# Side-chain replacements in a minibinder for beta-hydroxyacyl-ACP dehydratase

The target was beta-hydroxyacyl-ACP dehydratase from Bacillaceae.

Target sequence: MIDIQSVLPHRYPFLLIDQVVCKEELTYAKGIKLVSRGDWFMNRNEENPKMPEVLILEAIGQLGAFVLPEKEKSLGLLSGVRNVRFFHSVHPGDQLDLEFEIIKLRSQAFKGRGTASVNGLKVAEVEEITVSYLRS

Starting binder: MKIFLIFSNEPYEGVEVVASAAAILQDLLDEDGVFVFIFNILTDDGNRYIIHLFSVKDGEPRKMKSIDKEFKTLKDAVKFAKENEEEFKKFN

Structure prediction before any mutation:
């Protein structure tokens, strides 16, 4: 089991990855977010609140940090997203299955594509997400 | 009302570029209020700017909401946020 807190600086309640299921360096990662009514971003006045779409994108981006080599895992800046689609709402009780795959590496950034799914049904996809390194 | 920009490093007066909404929110917990986050999404037709509101009360994050409107420029998104500041502050 990968120690998420050894890789990401985010902590509860701002860490959006509960588990990294598997990964292959410079290729891909798969992870999980367990969506709860107690998550701070849920509108408690609604009977069936939903996870904000941009936080689904944040989760995909956070997962991307796990694809980098250990020495290059610095705080990344989500500097761009292209061709984002949202297919279904995400609600308390859902397990959000996340995937991130590297498309292109650059010296101070990388590009990847990502998806989020619930029960095998795609709820979001990002054709291109750019993560830039903050040390530059 | 503080305005943050995510997924871009475009400079604009009164707008702070941040790495992510989740990362900056920890720093904002000591200040009750409503914060505006503008997300830049690139499409084949150019940029789309989307506004989200975050609220903090009693040292805790309380709510997040998207505004059901897109803008083609950062300028228009910022103008909309400033024009609706009083209504946005009620989100808290």
């Amino acid at each position: 089991m990968i120690d998420i807190q050894s890789v990401l600086p985010h902590r509860y309640p701002f860490l959006l990855i509960d588990q990294v299921v598997c990964k292959e360096e410079l290729t891909y990662a798969k992870g999980i977010k367990l969506v709860s009514r107690g998550d701070w971003f849920m509108n408690r006045n609604e009977e069936n609140p939903k996870m904000p779409e941009v936080l689904i994108l944040e989760a995909i981006g956070q997962l991307g940090a796990f694809v980098l080599p250990e020495k290059e895992k610095s705080l990344g800046l989500l500097s761009g997203v292209r061709n984002v689609r949202f297919f279904h709402s995400v609600h308390p009780g859902d397990q959000l299955d996340l995937e991130f795959e590297i498309i292109k590496l650059r010296s101070q950034a990388f590009k990847g594509r990502g998806t989020a799914s619930v029960n095998g049904l795609k709820v979001a996809e990002v054709e291109e997400i750019t993560v830039s390194y903050l040390r530059s | 009302m503080k305005i943050f920009l995510i997924f871009s490093n475009e400079p604009y007066e009164g707008v702070e570029v941040v790495a992510s909404a989740a990362a900056i929110l920890q720093d904002l917990l000591d200040e009750d209020g409503v914060f505006v986050f503008i997300f830049n999404i690139l499409t084949d037709d150019g940029n789309r700017y989307i506004i989200h509101l975050f609220s903090v009360k009693d040292g805790e994050p309380r709510k997040m909401k998207s505004i059901d409107k897109e803008f083609k420029t950062l300028k228009d998104a910022v103008k909309f946020a400033k024009e609706n500041e009083e209504e946005f502050k009620k989100f808290n």

Every structure and binding outcome described here was computed rather than measured.

## 1. Q26M and P61F

After Q26M and P61F, the binder was predicted to hold the target far more loosely than the starting design, which remained the incumbent, or best design so far.

Binder Q26, in helix 1, had rested against target F14, and binder P61, in strand 4, against target P13 and W40. The mutant could not be placed reliably on the target. Losing a polar amide or trading compact proline for a bulky ring could each have hurt, but their effects were not separable.

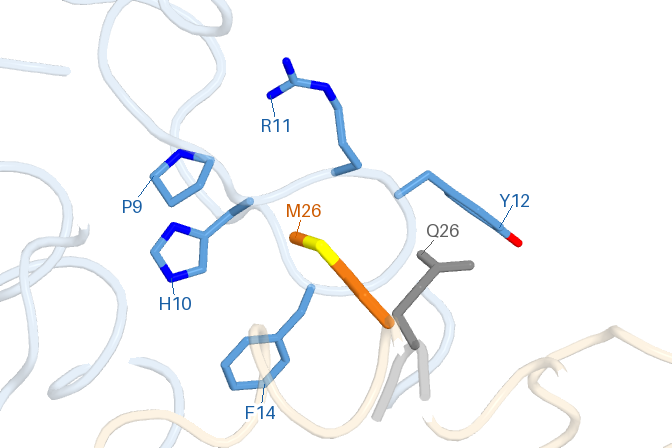
Q26M near target P9, H10, R11, Y12 and F14, with the old side chain gray, the new one orange and target residues blue. The close-ups each come from a single predicted structure, whose polar contacts are dashed; a bond that most other predictions lack is treated as absent in the text.

## 2. A19L

In the A19L mutant, predicted recognition of the target was intact, but no better. This binder loop alanine had only grazed target G76, L77 and L78. Leucine packed against target L77, and binder A22 gained contact with target E58. The extra packing brought no clear benefit, and the replacement was not kept.

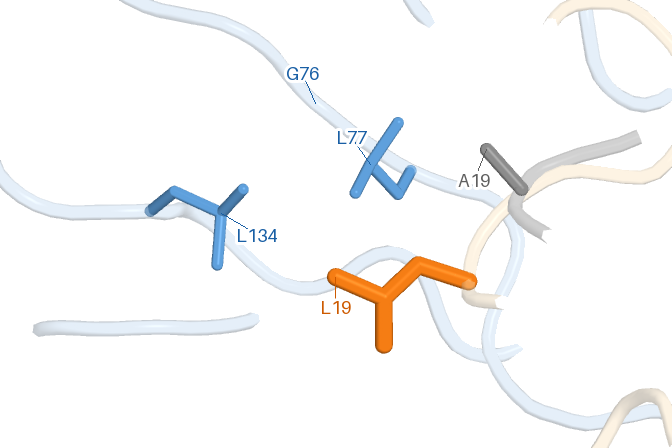
A19L beside target G76, L77 and L134.

## 3. P61W

The binder with P61W was predicted to underperform the incumbent. Proline's ring had nestled against target P13 and W40, whereas tryptophan yielded no trustworthy binding arrangement. Proline both restricts the backbone and packs well on aromatic faces, so a larger side chain may have been a poor substitute on both counts.

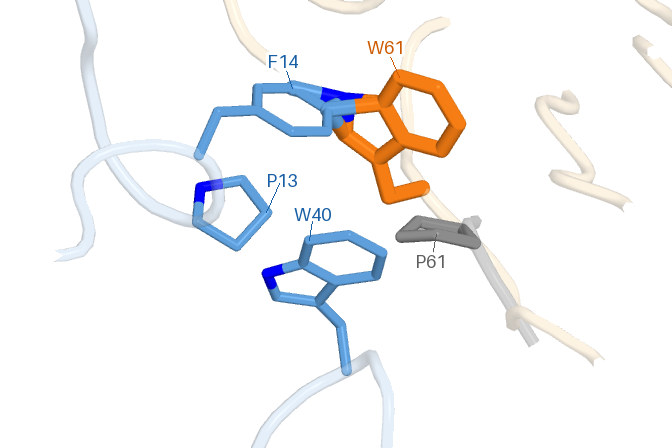
P61W with target P13, F14 and W40.

## 4. T43L

After T43L, the modelled binder held on about as tightly as the incumbent. The binder's loop threonine had just brushed target N83, and leucine merely skimmed target N83 and V84. Although binder M64 picked up target F41, the replaced position seemed too peripheral to reward added hydrophobicity. Threonine stayed.

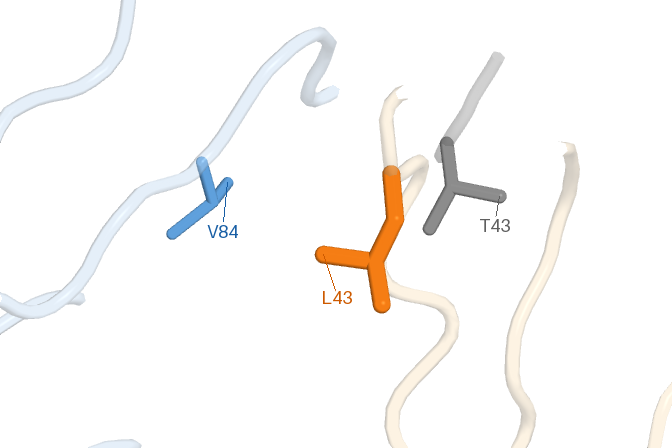
T43L near target V84, with the old binder laid onto the new pose.

## 5. L25F and P61V

In the mutant carrying L25F and P61V, computed recognition was poorer. Binder L25, in helix 1, had leaned on target F14, while binder P61 met target P13 and W40. No dependable pose emerged, so the new contacts were unknown. Removing the proline again coincided with a loss, but phenylalanine could also have contributed.

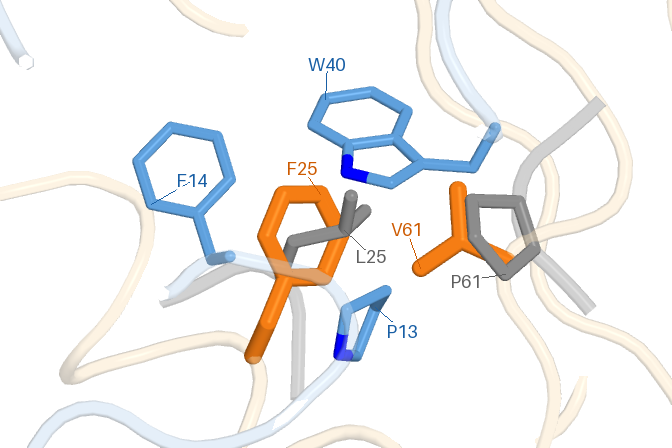
P61V and L25F with target P13, F14 and W40.

## 6. S8L and M64F

The binder with S8L and M64F fell short of the incumbent in the predictions. Binder S8 had sat in a loop at the fringe of target L78 and S79, while binder M64, in strand 4, fitted against target W40, P52 and L55.

The mutant's placement was too uncertain to interpret. A rigid ring may have suited that patch less than flexible methionine did, although neither replacement was tested alone.

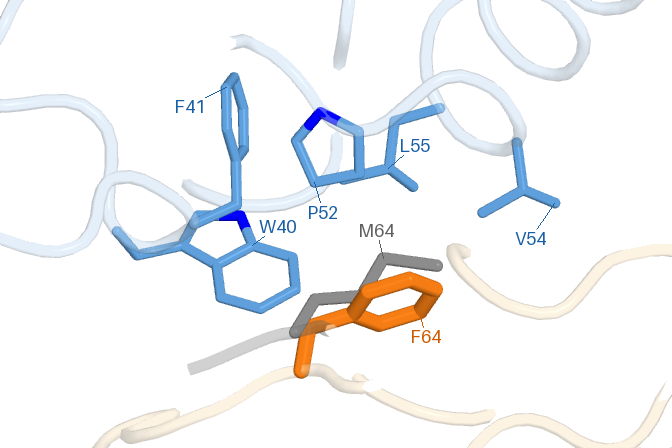
M64F among target W40, F41, P52, V54 and L55.

## 7. A19F

After A19F, the predicted grip was about as tight as the incumbent's, and alanine was retained. Despite its size, the ring in this binder loop made only glancing contact with target L78 and S79. Binder A22 again reached target E58. As with leucine, more hydrophobic surface here offered no apparent advantage.

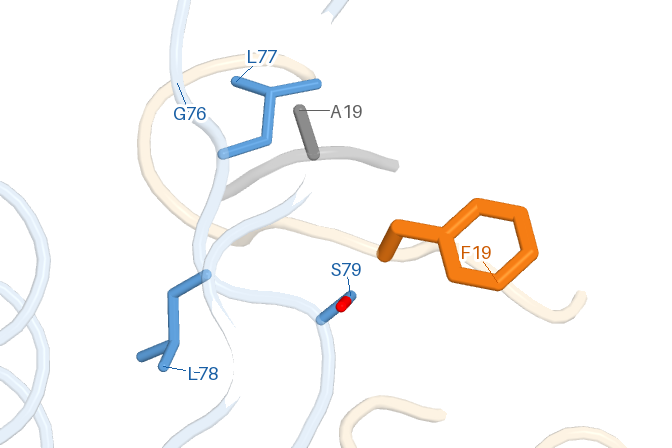
A19F alongside target G76, L77, L78 and S79.

## 8. L25M

In the L25M mutant, predicted recognition was better, making it the new incumbent. From binder helix 1, leucine had packed against target F14; methionine reached both F14 and W40. Its longer, unbranched chain and polarizable sulfur plausibly suited these aromatic neighbours.

Elsewhere, binder F54 gained contact with target F14, and binder A19 gained packing with target L75 and a backbone hydrogen bond to target L78. Binder M64 lost target P52. Some of the benefit may therefore have come from the wider interface resettling.

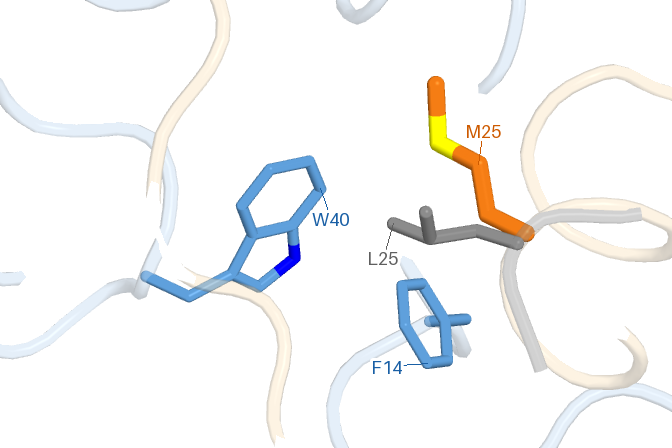
L25M with target F14 and W40.

## 9. Q26L

The binder with Q26L was predicted to underperform the L25M incumbent. In that design, binder Q26 donated hydrogen bonds from helix 1 to the backbone of target P9 and R11, and lay against target H10, R11 and F14. Leucine kept only the F14 contact.

The pose shifted too, and binder A19 lost its hydrogen bond to target L78, though some new packing appeared. This target loop seemed to favor a polar partner for its backbone, a role leucine could not fill.

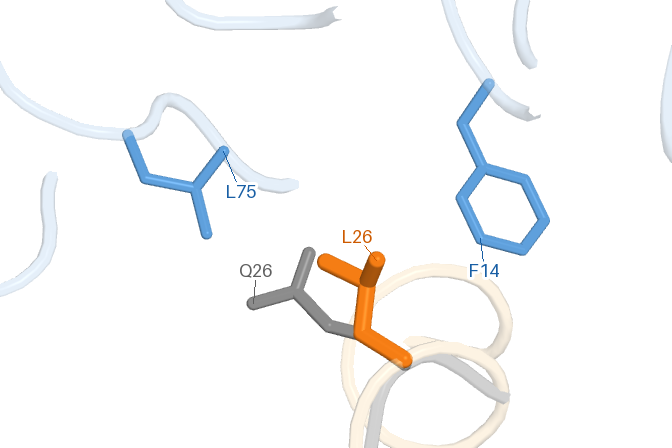
Q26L near target F14 and L75, with the old binder superimposed on the new pose.

## 10. S20H and N40L

After S20H and N40L, the binder was expected to hold on more loosely than the incumbent. Binder loop residue S20 had hydrogen-bonded to target H10 and E58. Histidine kept the E58 bond and packed against target E58 and L78, but lost H10. Binder Q26 also lost its bond to target P9.

On binder strand 2, N40 had lightly touched target V81, and leucine found no lasting partner. A disturbed polar network was a plausible cause, but the loss could not be assigned to either replacement.

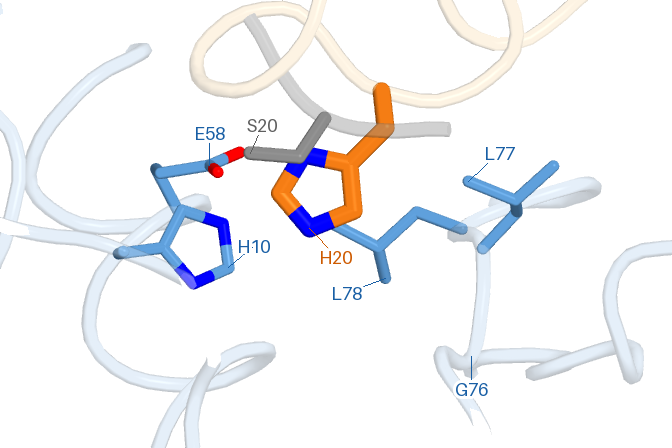
S20H with target H10, E58, G76, L77 and L78.

## 11. F39L

In the F39L mutant, modelled recognition improved, and the replacement joined L25M in the incumbent. Phenylalanine on binder strand 2 had contacted target V54, whereas the smaller leucine touched target E53, V54 and F86.

The binder shifted, bringing its I6, I41 and L42 against target V54, F86 and N83, respectively. Binder A19 gave up target L75 and L77 and its backbone bond to L78. Removing the ring may have let the binder's sheet settle more snugly.

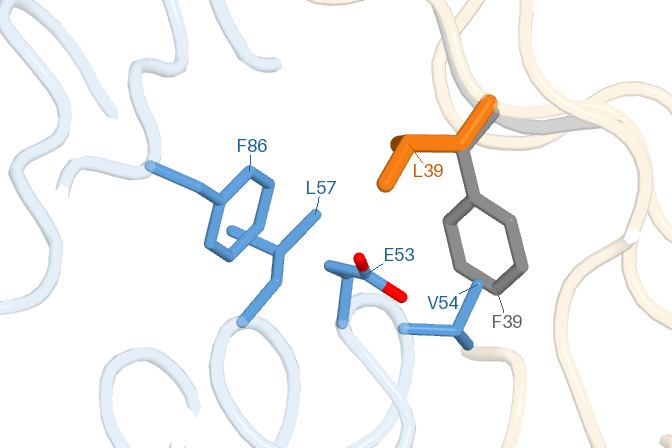
F39L among target E53, V54, L57 and F86, with the old binder overlaid on the new pose.

## 12. A19D

The binder with A19D matched the incumbent in predicted binding and was not carried forward. The loop alanine now lay against target L78 and S79, which aspartate only grazed. With a charge tolerated as readily as the earlier hydrophobic groups, this binder side chain appeared to matter little.

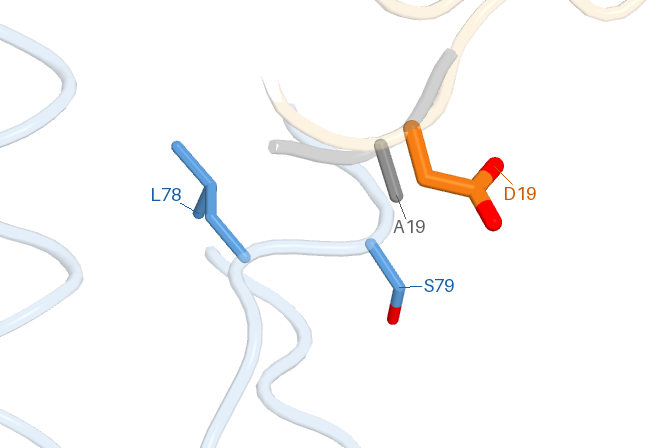
A19D next to target L78 and S79.

## 13. F54Y

After F54Y, the computed hold was far looser than the incumbent's. Binder F54, on strand 3, had packed against target F14 and W40, but tyrosine retained only W40. The pose moved, breaking the bond from the backbone of binder A21 to target E58, even as binder Q26 gained contacts.

Tyrosine differs by just a hydroxyl. That polar group may have been costly to accommodate in a close-fitting hydrophobic patch.

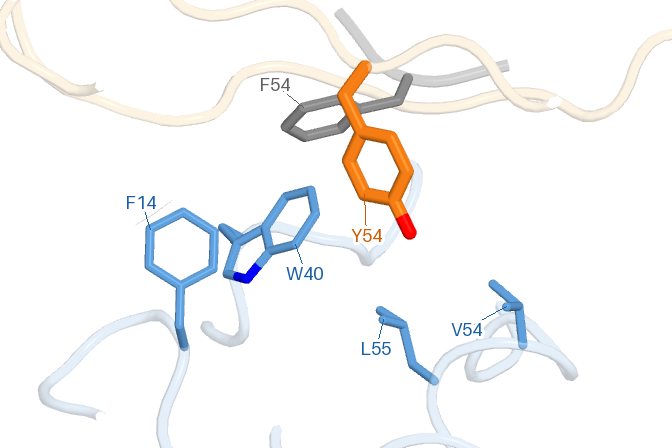
F54Y with target F14, W40, V54 and L55.

## 14. M25K

In the M25K mutant, predicted recognition was far poorer. The incumbent's helix 1 methionine rested on target F14 and L55, while lysine made no consistent target contact. Binder L29 also slipped from target F14 to P13. Lysine is long and flexible too, so the likely problem was its charge, which is expensive to bury among nonpolar groups.

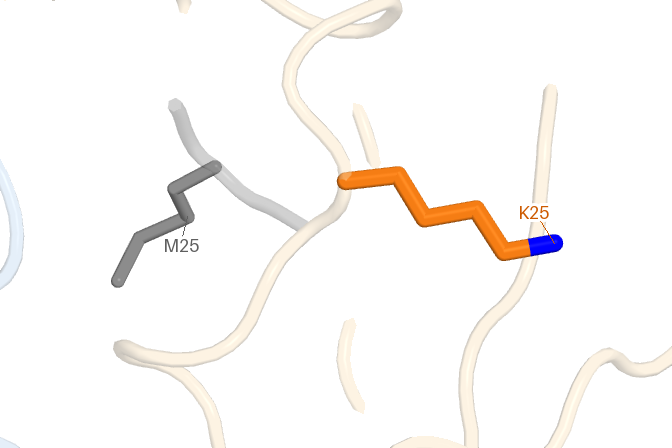
M25K with the old binder laid onto the new pose and no target residue near enough to draw.

## 15. F7G and K63G

The binder with F7G and K63G was predicted to outbind the incumbent, and both replacements were kept. Binder loop residue F7 had contacted target L57, L78, G80 and V81; glycine scarcely reached V81. On binder strand 4, K63 had brushed target W40, and glycine brushed W40 and F41.

Next door, binder M64 gained packing and a backbone hydrogen bond with target F41, while binder S20 met target L78. Several contacts with target V54 disappeared. Less bulk or more backbone freedom may have allowed a better fit, but neither glycine could be credited alone.

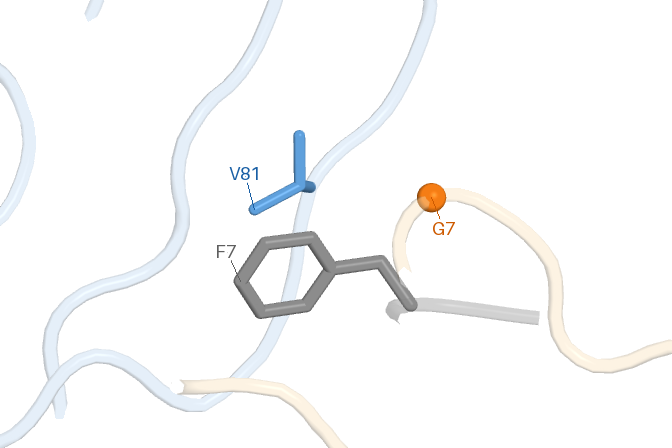
F7G near target V81, with the old binder superimposed on the new pose.

## 16. L39Y and F91W

After L39Y and F91W, the binder was predicted to hold on far more loosely than the incumbent. On binder strand 2, tyrosine kept target V54 and hydrogen-bonded to target E58, but lost leucine's contacts with target E53 and F86. Binder loop residue F91 had skimmed target N43, and tryptophan had no stable contact.

The pose shifted, and binder M25 lost target L55. The result fitted the idea that a ring at binder position 39 was too bulky, although F91W may have shared responsibility.

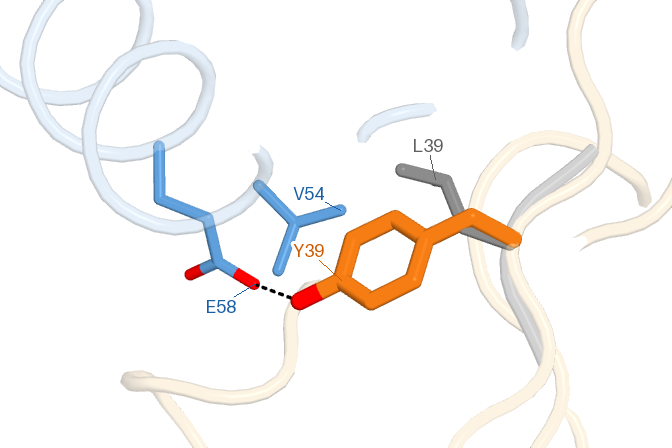
L39Y with target V54 and E58, with the old binder overlaid on the new pose.

## 17. H52Y

In the H52Y mutant, computed recognition was poorer. Binder H52, on strand 3, had packed against target P52, E53 and V54, hydrogen-bonding to both the side chain and backbone of E53. Tyrosine kept the side-chain bond but lost the backbone bond and the packing on E53.

Binder I50 also lost target E53, and binder M64 lost its backbone bond to target F41. Histidine's compact ring, with its two nitrogens, probably matched this polar site better.

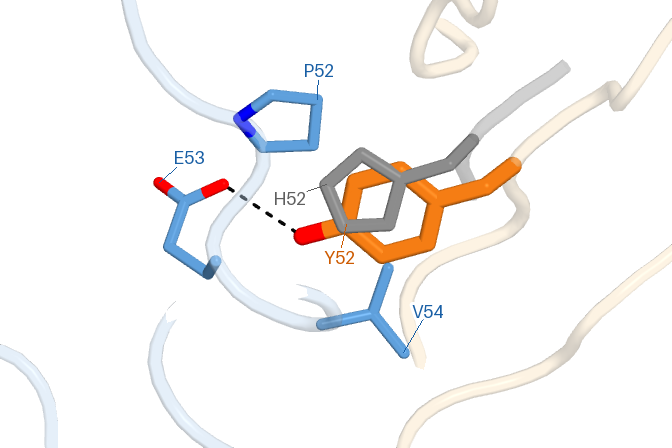
H52Y beside target P52, E53 and V54.

## What the predictions favored

The best design carried F7G, L25M, F39L and K63G. It ranked far above the start, and its interface was predicted with confidence.

Final binder: MKIFLIGSNEPYEGVEVVASAAAIMQDLLDEDGVFVFILNILTDDGNRYIIHLFSVKDGEPRGMKSIDKEFKTLKDAVKFAKENEEEFKKFN

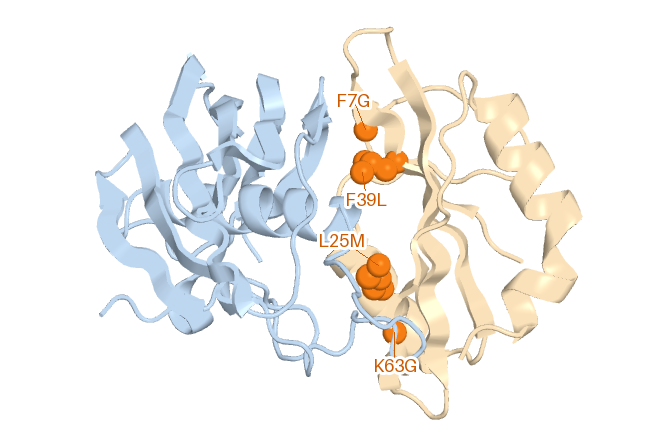
The whole final complex, with the target pale blue, the binder pale orange and side chains that differ from the start as orange spheres.

Around target P13, F14, W40 and L55, the predictions favored well-fitted nonpolar side chains: flexible methionine at binder position 25, phenylalanine at 54 and proline at 61. Binder L29 and M64 completed this patch, though neither was tested alone. Against target V54 and F86, leucine at binder position 39 was preferred to an aromatic ring.

At the polar sites, the models favored binder Q26 by the target loop around H10, and binder H52 against target E53. Binder S20 and the A21 backbone hydrogen-bonded to target E58. The backbones of binder L42 and M64 paired with target V84 and F41, respectively, and binder D44 formed a salt bridge with target R85. Glycines at binder positions 7 and 63 were favored as a pair, while replacements at 19 and 43 made little difference.

The predictions argued against a positive charge at binder position 25, a hydroxyl on the ring at 54, large rings at 39 or 61, and giving up hydrogen bonds to the target's backbone at 26 or 52.